# Supplementary Note: Sequential Mutation of an Antibody Fv Against a MarR Family Regulator

## The site and the starting design

The target was a MarR family transcriptional regulator from Alistipes, possibly one domain of it. Its site poses a mixed chemical problem. Nonpolar helical residues (Ile8, Leu11, Ala12, Met34, Val37, Phe39) lie among charged ones of both signs (Arg9, Glu19, Asp20, Lys41), so a binder must cover greasy surface while also answering charge.

Target: MILKPLHIRFLAAMQNIVEDKKARRVVPSAALSMELVHFLKLSRAEVERIGAELATAGEISTGDTINQKYYKPSNE

The starting binder was an antibody Fv, numbered sequentially along each chain. VH Glu50 formed a salt bridge with target Arg9, VL Glu95 formed one with Lys41, and VH Ile57 lay against Ile8, Leu11 and Ala12.

Starting design: VH: EVKLEESGGGLVQPGGSMKLSCVASGITFLSGIFSWVRQSPEKGLEWVAEIIGGSSIAATHYAASVKGRFTISRDDSKSSVYLQMNNLRPEDTGIYYCTTIIDPATMKTYWGQGTSLTVSS VL: DIVLTQSPASLAVSLGQRATISCRASESVKRDDFNFLNWFQQRPGQPPKLLIYAASNLASGVPARFSGSGSGTDFSLNIHPMEEDDTAMYFCQQEHNGKYTFGGGTKLEIK

Co-folded model of the target and the binder:
Amino acid sequence: MILKPLHIRFLAAMQNIVEDKKARRVVPSAALSMELVHFLKLSRAEVERIGAELATAGEISTGDTINQKYYKPSNE
Amino acid sequence: EVKLEESGGGLVQPGGSMKLSCVASGITFLSGIFSWVRQSPEKGLEWVAEIIGGSSIAATHYAASVKGRFTISRDDSKSSVYLQMNNLRPEDTGIYYCTTIIDPATMKTYWGQGTSLTVSS
Amino acid sequence: DIVLTQSPASLAVSLGQRATISCRASESVKRDDFNFLNWFQQRPGQPPKLLIYAASNLASGVPARFSGSGSGTDFSLNIHPMEEDDTAMYFCQQEHNGKYTFGGGTKLEIK
């Protein structure tokens, strides 16, 4: 897919969160919806819409926790 | 402890250029969202620029008053964020702060002490 | 751009009393369930410090005597009880899609 500015912001924020968690040895090392809400200053609905678009395009992996979605690089 | 130290400010004539640096310490790698915010008595606090991300993908954003003249960048190997400022104007005068958000869950934020820029003939 | 108007510009409050600072946005800063409105404190000679994020959440290490309220376009910062160390400038800030604007500030002093 062609990445739009919001997709690029999402990917950059997700990558930062994932790398920070890896450095702190937090498992699972995935970015949560609410972390992205606070980093990107977007609503939860907007974060989850962008995440779903990227996941459908194969750019990222997504799944669920009890309370929210998580996001991580596809091959991780 | 995370610390941010700005440098590179000084006196410059209108139309001149200046590059500010912000060195981050107290983290194992540069992972936060970094911004420059400036402060003057006349205009108060003004956000200037933001950079998210690093070596593989990065997003930058600028205030309208500086777009096309200023460039934010980062060098992860030096734990540093930069602000290249070109075609400086008297209204760019102020204290420039480097800021970051490291932990989105707790909204831990850090600000440097600032570096002073004066644009005057 | 969203304009933030703070009032009053200056406020003097006796020790132990309540200080209330207002911030009005020219457009709603509410997105879904969240109000993207923050409060900062700046003591003399220091950089700003985050007090409140998302209208009502205390930042890490901020005393419970600080509180924030409001939604949409009208917001308040409350300090109760007022202490000597609370003499500072206070700024509201909105954040939207990587764009930020600040209020003009409110100077708070001991009466």
């Amino acid at each position: 897919m062609i990445l739009k500015p919001l997709h690029i912001r999402f990917l950059a924020a997700m990558q930062n969160i994932v790398e920070d968690k890896k450095a702190r040895r937090v498992v699972p090392s995935a970015a949560l919806s609410m972390e992205l809400v606070h980093f990107l200053k977007l609503s939860r609905a907007e974060v989850e819409r962008i995440g779903a678009e990227l996941a459908t395009a194969g750019e990222i992996s997504t799944g669920d926790t009890i309370n929210q979605k998580y996001y991580k690089p596809s091959n991780e | 402890e995370v610390k941010l130290e700005e440098s590179g400010g000084g006196l410059v004539q209108p139309g001149g250029s200046m590059k500010l640096s912000c060195v981050a310490s107290g983290i194992t790698f540069l992972s936060g969202i970094f911004s420059w915010v400036r402060q003057s008595p006349e205009k108060g606090l003004e956000w200037v620029a933001e950079i998210i991300g690093g070596s593989s993908i990065a997003a930058t954003h600028y205030a309208a008053s500086v777009k096309g003249r200023f460039t934010i960048s980062r060098d992860d190997s030096k734990s540093s964020v930069y602000l290249q400022m070109n075609n400086l104007r008297p209204e760019d005068t102020g204290i420039y702060y480097c800021t970051t958000i490291i932990d989105p869950a707790t909204m831990k934020t850090y600000w440097g002490q600032g570096t002073s820029l004066t644009v005057s003939s | 751009d969203i304009v933030l108007t703070q009032s009053p510009a200056s406020l003097a409050v006796s020790l132990g009393q309540r200080a209330t600072i207002s911030c009005r946005a020219s457009e709603s800063v509410k997105r879904d369930d969240f109000n993207f409105l923050n409060w900062f404190q700046q003591r003399p000679g220091q950089p700003p410090k985050l007090l409140i994020y998302a209208a009502s959440n205390l930042a890490s290490g901020v005393p419970a005597r600080f509180s924030g309220s409001g939604s949409g376009t009208d917001f308040s910062l409350n300090i109760h009880p007022m202490e000597e160390d609370d003499t500072a400038m206070y700024f509201c800030q909105q954040e939207h899609n990587g764009k930020y604007t600040f209020g003009g500030g409110t100077k708070l002093e001991i009466k």

Structures and binding outcomes alike were computed from predicted complexes, not measured. Each trial was compared with the working design, the best so far.

## Trial 1: VH Ala105 to Met, Thr106 to Lys

Both residues sit in CDR-H3, and neither had a lasting contact with the target. The double variant showed much better predicted binding, and both mutations were carried forward. Met105 now lay against target His38, while Lys106 still made no firm contact. The larger nonpolar side chain at 105 probably helped by covering more surface.

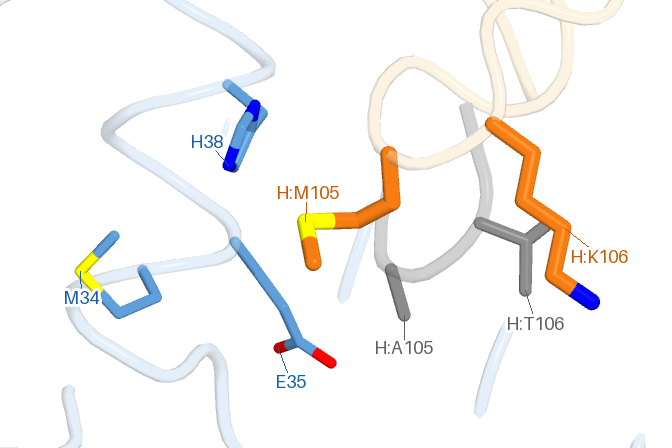
Close-up of VH Ala105 to Met and Thr106 to Lys, with old side chains gray, new ones orange, and target Met34, Glu35 and His38 blue. Only one of the repeated predictions is pictured each time, with dashes for its possible hydrogen bonds; some don't hold up in repeat predictions, and the text doesn't count them.

## Trial 2: VH Ser31 to Ile, Ile52 to Leu, Gly53 to Pro; VL Phe34 to Arg

VH Ser31 touched target Asp20, Ile52 covered Arg9, Ala12 and Phe39, and Gly53 only grazed Ala12 and Asn16. VL Phe34 lay over Met34, Val37 and His38. Against the working design, this set was predicted to underperform, so it was set aside. The pose moved. Leu52 kept only Arg9, and VL Arg34 kept only Val37, although Ile31 and Pro53 each gained a neighbor. A charged side chain probably suited the Met34 region less well than an aromatic one.

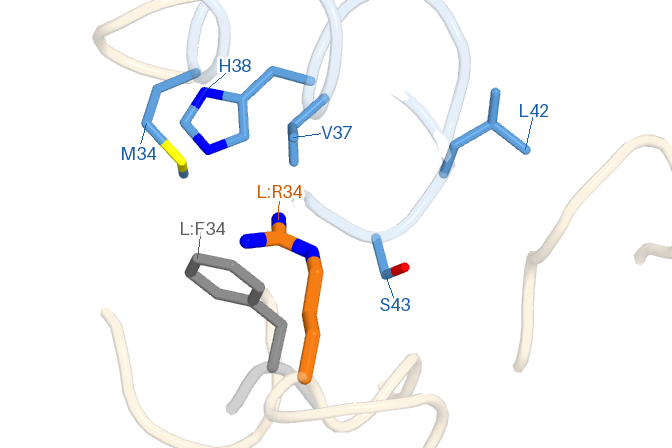
Close-up of VL Phe34 to Arg near target Met34, Val37, His38, Leu42 and Ser43, with the old binder laid onto the new pose.

## Trial 3: VH Ala59 to Glu, Pro104 to Asn

Ala59 (CDR-H2) rested on target Ile8 and Arg9, and Pro104 (CDR-H3) on Phe39. The predicted consequence was strongly weakened binding, and the working design stood. The model did not settle on a reliable arrangement for this variant, so its contacts cannot explain the loss or divide it between the two mutations.

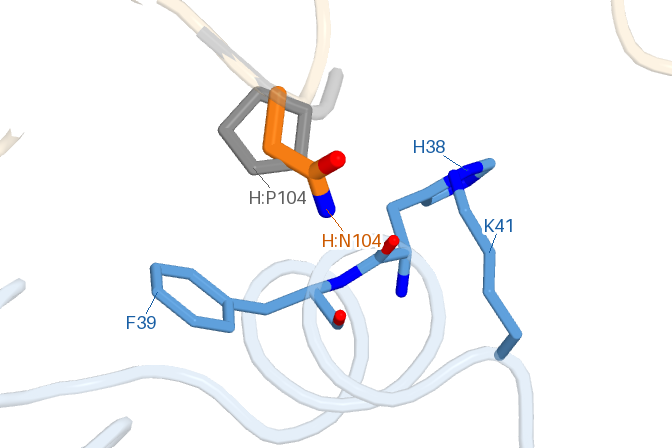
Close-up of VH Pro104 to Asn near target His38, Phe39 and Lys41, with the variant laid onto the earlier design's pose.

## Trial 4: VH Ser55 to Lys; VL Gly98 to Ile

VH Ser55 hydrogen-bonded to target Glu19 through both backbone and side chain, while VL Gly98 came only loosely near Arg9. The paired variant showed poorer predicted binding and was not kept. Lys55 held no lasting contact, whereas Ile98 now lay against Arg9. Loss of the polar contacts at position 55 may have outweighed that added contact.

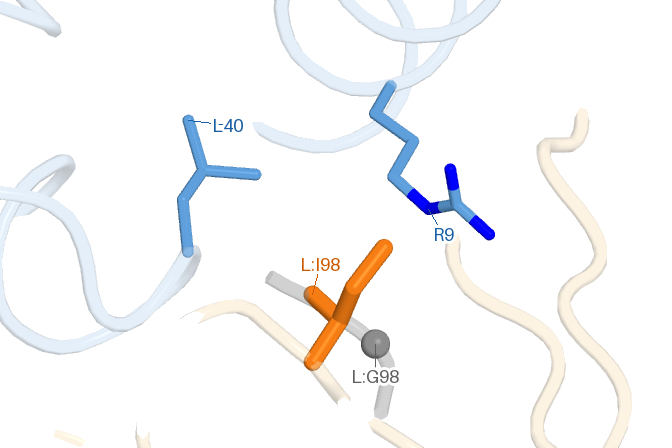
Close-up of VL Gly98 to Ile near target Arg9 and Leu40.

## Trial 5: VH Phe29 to Ser, Ala58 to Ile, Thr109 to Ser

In the working design, Phe29 and Thr109 had no firm target contact, and Ala58 only skirted Ile8 and Ala12. Against that design, the triple variant was predicted to perform better, and all three mutations were carried forward. None of the new side chains gained a firm contact. Elsewhere, VH Ile57 reached Gln15, and the backbone of VL Asn97 hydrogen-bonded to that of Lys41. The direct contacts do not explain the gain.

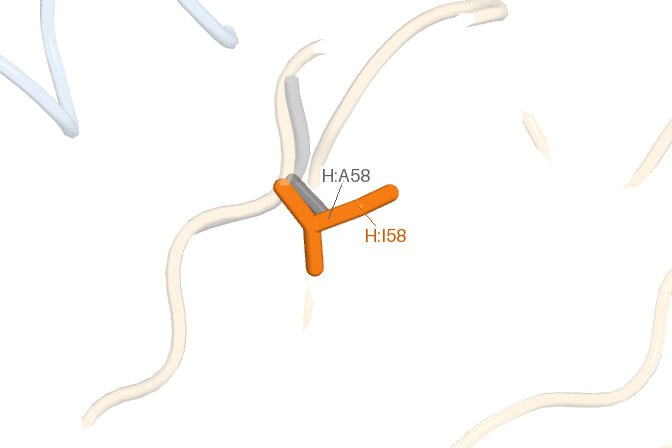
Close-up of VH Ala58 to Ile, where no target residue is close enough to be drawn.

## Trial 6: VH Leu30 to Arg, Gly53 to Gln

Leu30 (CDR-H1) had no firm contact, and Gly53 (CDR-H2) came only marginally near target Ala12 and Asn16. The predicted consequence was strengthened binding, and both mutations joined the working design. Arg30 approached Asn16 and Glu19, and the backbone of Gln53 hydrogen-bonded to Asn16. VL Glu95 also gained a salt bridge with Arg9. A positive charge near Glu19 is a plausible benefit, but the two mutations were not separated.

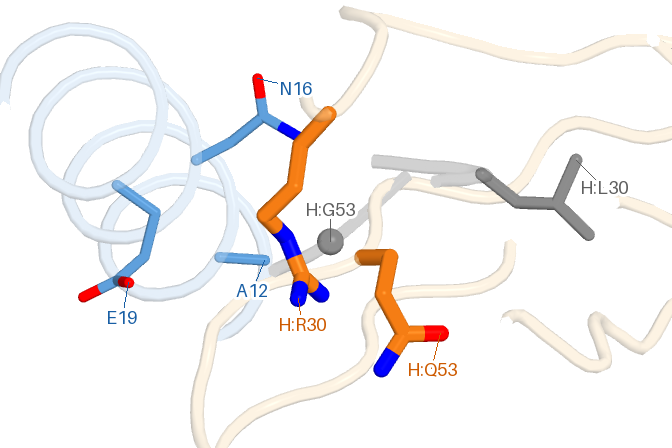
Close-up of VH Gly53 to Gln and Leu30 to Arg near target Ala12, Asn16 and Glu19.

## Trial 7: VH Gly54 to Ser, Ser56 to Lys

Gly54 lightly met target Ala12, Gln15 and Asn16, while Ser56 hydrogen-bonded to Gln15 through backbone and side chain. The double variant showed essentially unchanged predicted binding, and the working design was retained without it. In a shifted pose, Ser54 lay against Leu11 and Ala12, but Lys56 had no lasting partner. The gain at 54 may have offset the loss at 56.

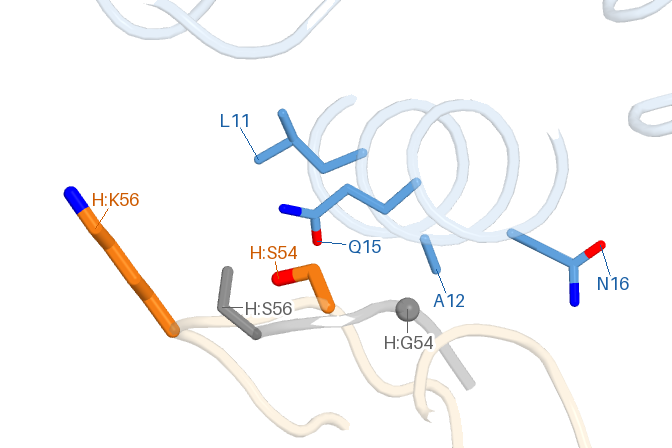
Close-up of VH Gly54 to Ser and Ser56 to Lys near target Leu11, Ala12, Gln15 and Asn16.

## Trial 8: VH Phe34 to Trp, Gly54 to Ser, Ser56 to Lys, Ile57 to Thr

Positions 54 and 56 began as in the previous trial. Phe34 had no firm target contact, and Ile57 covered Leu11, Ala12 and Gln15, with a backbone hydrogen bond to Gln15. Against the working design, this set was predicted to perform better, and all four mutations were carried forward. Ser54 again met Leu11 and Ala12, but Lys56 now formed a salt bridge with Glu59. Thr57 only neared Leu3 and Ile8, and Trp34 made no firm contact. The opposite charges at Lys56 and Glu59 probably helped. Since Ser54 and Lys56 alone had given no gain, the predicted improvement depended on adding Trp34, Thr57 or both.

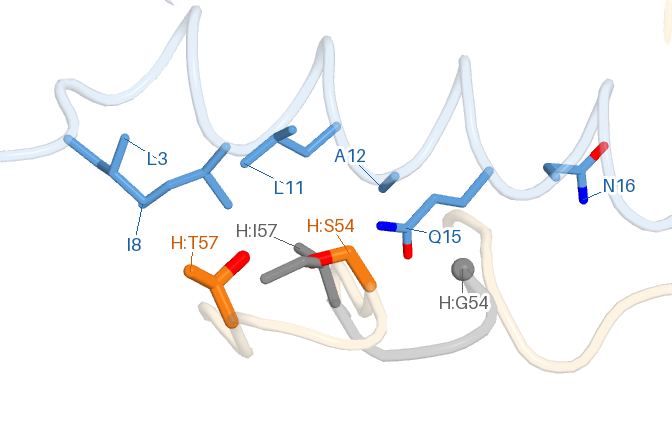
Close-up of VH Ile57 to Thr and Gly54 to Ser near target Leu3, Ile8, Leu11, Ala12, Gln15 and Asn16.

## Trial 9: VH Thr28 to Ala; VL Phe34 to Trp, Glu95 to Asp, Gly98 to Ala

VH Thr28 hydrogen-bonded to target Asp20 and touched Ala23. VL Phe34 covered Met34 and His38, Glu95 bridged Arg9 and Lys41, and Gly98 sat loosely by Arg9. The predicted consequence was severely weakened binding, and the working design stood. Ala28 kept only a faint approach to Ala23, Trp34 moved to Lys41, Leu42 and Ser43, Asp95 kept only Lys41, and Ala98 had no firm contact. Aspartate's shorter side chain may account for the lost Arg9 bridge, but the four effects cannot be separated.

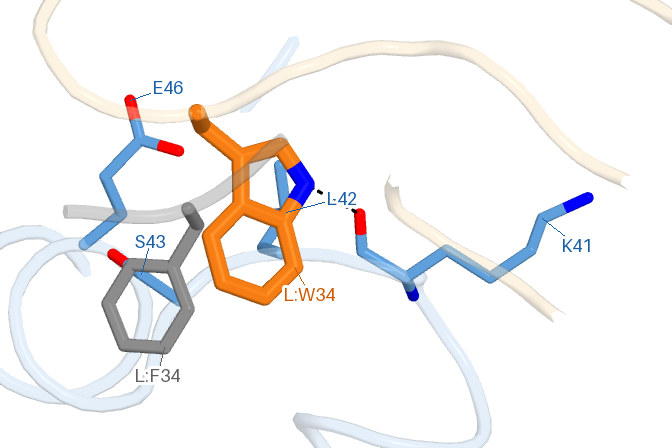
Close-up of VL Phe34 to Trp near target Lys41, Leu42, Ser43 and Glu46, with the old binder laid onto the new pose.

## Trial 10: VH Gln53 to Gly, Ser54 to Gly

Gln53 now made only a slight approach to target Ala12, while Ser54 lay against Leu11 and Ala12. The double-glycine variant showed much poorer predicted binding and was not kept. Gly53 gained a backbone hydrogen bond to Asn16, but Gly54 retained only loose contacts, and VH Thr28 lost Asp20 and Ala23. With no side chain, glycine probably covered the surface at 54 less well.

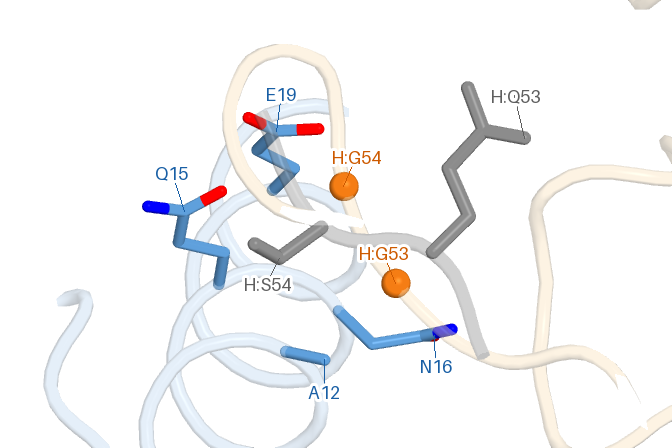
Close-up of VH Ser54 to Gly and Gln53 to Gly near target Ala12, Gln15, Asn16 and Glu19, with the old binder laid onto the new pose.

## Trial 11: VH Ser29 to Glu, Ser54 to Thr, Ala59 to Leu

Ser29 touched target Asn16 and hydrogen-bonded to Glu19, Ser54 met Leu11 and Ala12, and Ala59 met Ile8. Against the working design, this set was predicted to roughly match it, so the working design was unchanged. Glu29 kept Asn16 and Glu19 but sat close to like-charged Asp20. Thr54 added Ile8, and Leu59 added Pro5. Extra nonpolar contact may have balanced the unfavorable charge.

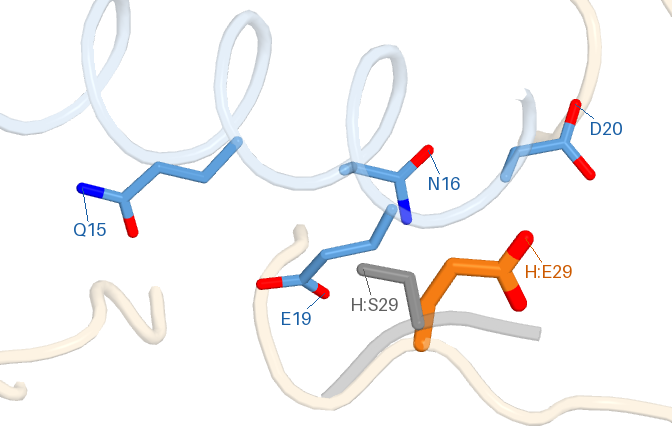
Close-up of VH Ser29 to Glu near target Gln15, Asn16, Glu19 and Asp20.

## Trial 12: VL Arg31 to Trp, Glu95 to Tyr

VL Arg31 lay against target Leu42 and Ser43, and Glu95 bridged Arg9 and Lys41. The predicted consequence was severely weakened binding, and neither mutation was kept. Trp31 retained only Ser43. Tyr95 still touched both basic residues and hydrogen-bonded to Arg9, but it carries no negative charge to pair with them, a likely contributor to the loss.

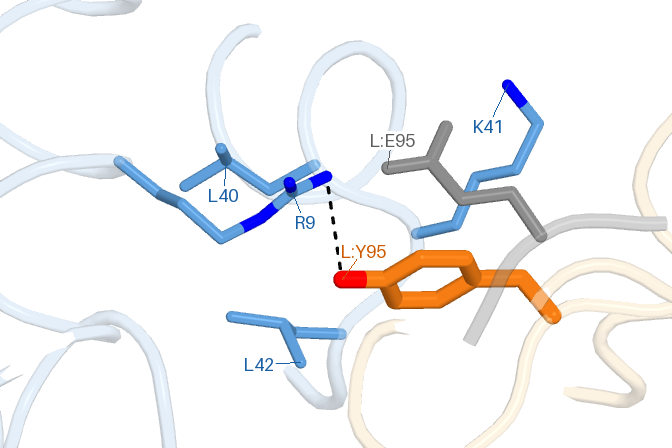
Close-up of VL Glu95 to Tyr near target Arg9, Leu40, Lys41 and Leu42.

## Trial 13: VH Ile33 to Pro, Lys56 to Ser, Lys106 to Thr; VL Glu95 to Asp

VH Ile33 lay against target Phe39, Lys56 paired with Glu59, and Lys106 by now paired with Asp20. VL Glu95 bridged Arg9 and Lys41. The quadruple variant showed much poorer predicted binding, leaving the working design in place. Pro33 kept Phe39, and Ser56 hydrogen-bonded to Gln15, but Thr106 had no firm partner and Asp95 lost Arg9. The loss of three charge pairings is the likeliest explanation, though their shares are unknown.

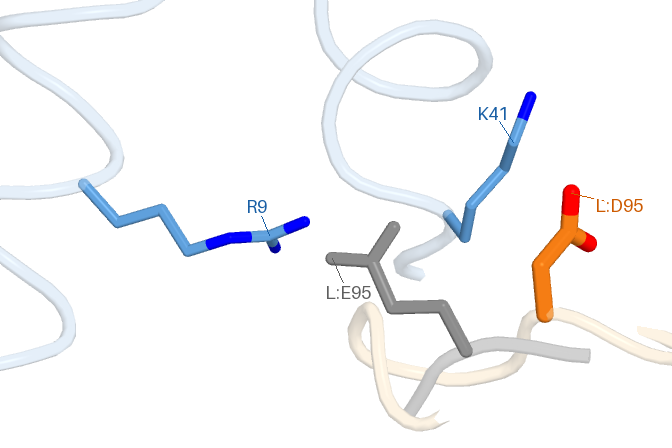
Close-up of VL Glu95 to Asp near target Arg9 and Lys41.

## Trial 14: VH Ser31 to Asp, Ser54 to Tyr, Ser55 to Pro; VL Gly98 to Gln

VH Ser31 hydrogen-bonded to target Gln15, Asn16 and Glu19, Ser54 met Leu11 and Ala12, and Ser55 hydrogen-bonded to Gln15. VL Gly98 was loosely near Arg9. Against the working design, this set was predicted to fall far short, and it was dropped. Asp31 kept only a weak approach to Asn16, Tyr54 met Leu11 and Gln15, Pro55 had no firm contact, and Gln98 touched Arg9. Lost hydrogen bonding at 31 and 55 probably mattered.

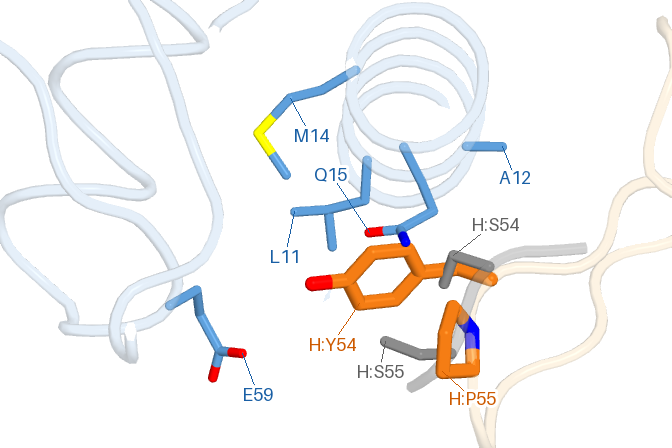
Close-up of VH Ser54 to Tyr and Ser55 to Pro near target Leu11, Ala12, Met14, Gln15 and Glu59.

## Trial 15: VH Ser29 to Asp; VL Gly98 to Ser

VH Ser29 touched target Asn16 and hydrogen-bonded to Glu19, while VL Gly98 remained loosely near Arg9. The predicted consequence was severely weakened binding, and the working design stood. Asp29 had no firm contact, although Ser98 hydrogen-bonded to Arg9. Negative charge alone is a poor explanation, since Glu29 had been tolerated in a different set. Unlike Asp29, however, Glu29 had kept its contacts.

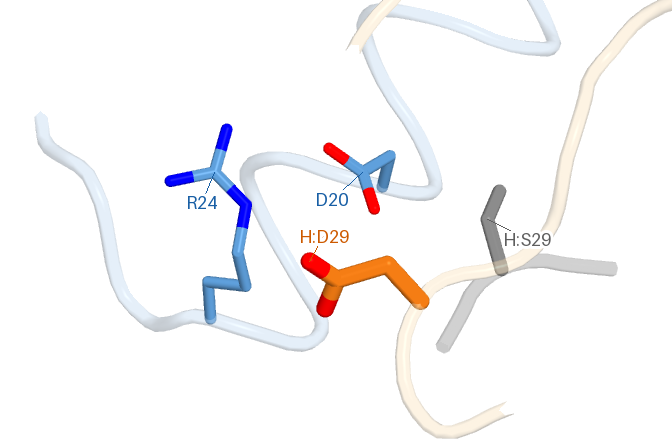
Close-up of VH Ser29 to Asp near target Asp20 and Arg24, with the old binder laid onto the new pose.

## The final design

The overall best was the design reached in Trial 8, with much better predicted binding than the start. It carries eleven VH mutations and an unchanged VL.

Final design: VH: EVKLEESGGGLVQPGGSMKLSCVASGITSRSGIWSWVRQSPEKGLEWVAEIIQSSKTIATHYAASVKGRFTISRDDSKSSVYLQMNNLRPEDTGIYYCTTIIDPMKMKSYWGQGTSLTVSS VL: DIVLTQSPASLAVSLGQRATISCRASESVKRDDFNFLNWFQQRPGQPPKLLIYAASNLASGVPARFSGSGSGTDFSLNIHPMEEDDTAMYFCQQEHNGKYTFGGGTKLEIK

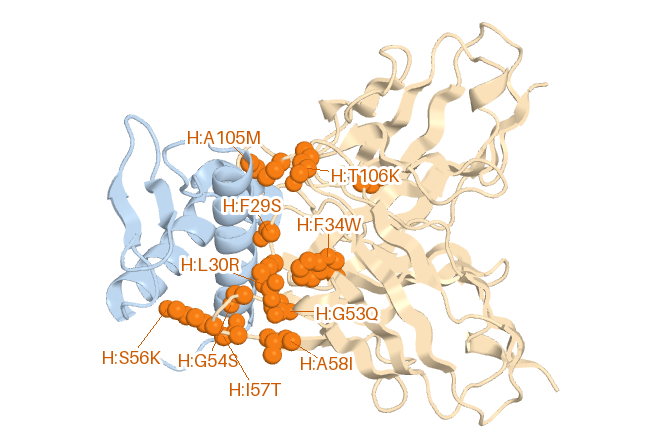
The whole final complex, with the target pale blue, the binder pale orange, and side chains that differ from the start shown as orange spheres.

## What this target wants from a binder

The predictions favor matching each charge on the target with its opposite. VL Glu95 serves Arg9 and Lys41, and every set that replaced it, even with Asp, fared far worse. VH Lys56 and Lys106 pair with Glu59 and Asp20, and VH Glu50 pairs with Arg9, though position 50 was never varied.

Near Gln15, Asn16 and Glu19, small polar side chains are favored at VH 31 and 55; Ile or Asp at 31, and Lys or Pro at 55, all came in losing sets. At VH 54, Ser or Thr suits Leu11 and Ala12, while sets with Gly or Tyr there lost ground. VH 29 accepted Ser, and Glu in one set, but not Asp in another.

For the nonpolar surface, the predictions favor Met at VH 105, Ile at VH 33 and Phe at VL 34, where neither Arg nor Trp appeared in a successful set. VH 59 suits Ala and tolerated Leu, while Glu there came in a failed pair. VL 98 is best left as Gly: Ile, Ala, Gln and Ser all arrived in losing sets, even when they gained contact with Arg9. Most of these mutations were tested in combination, so the advice on single positions remains provisional.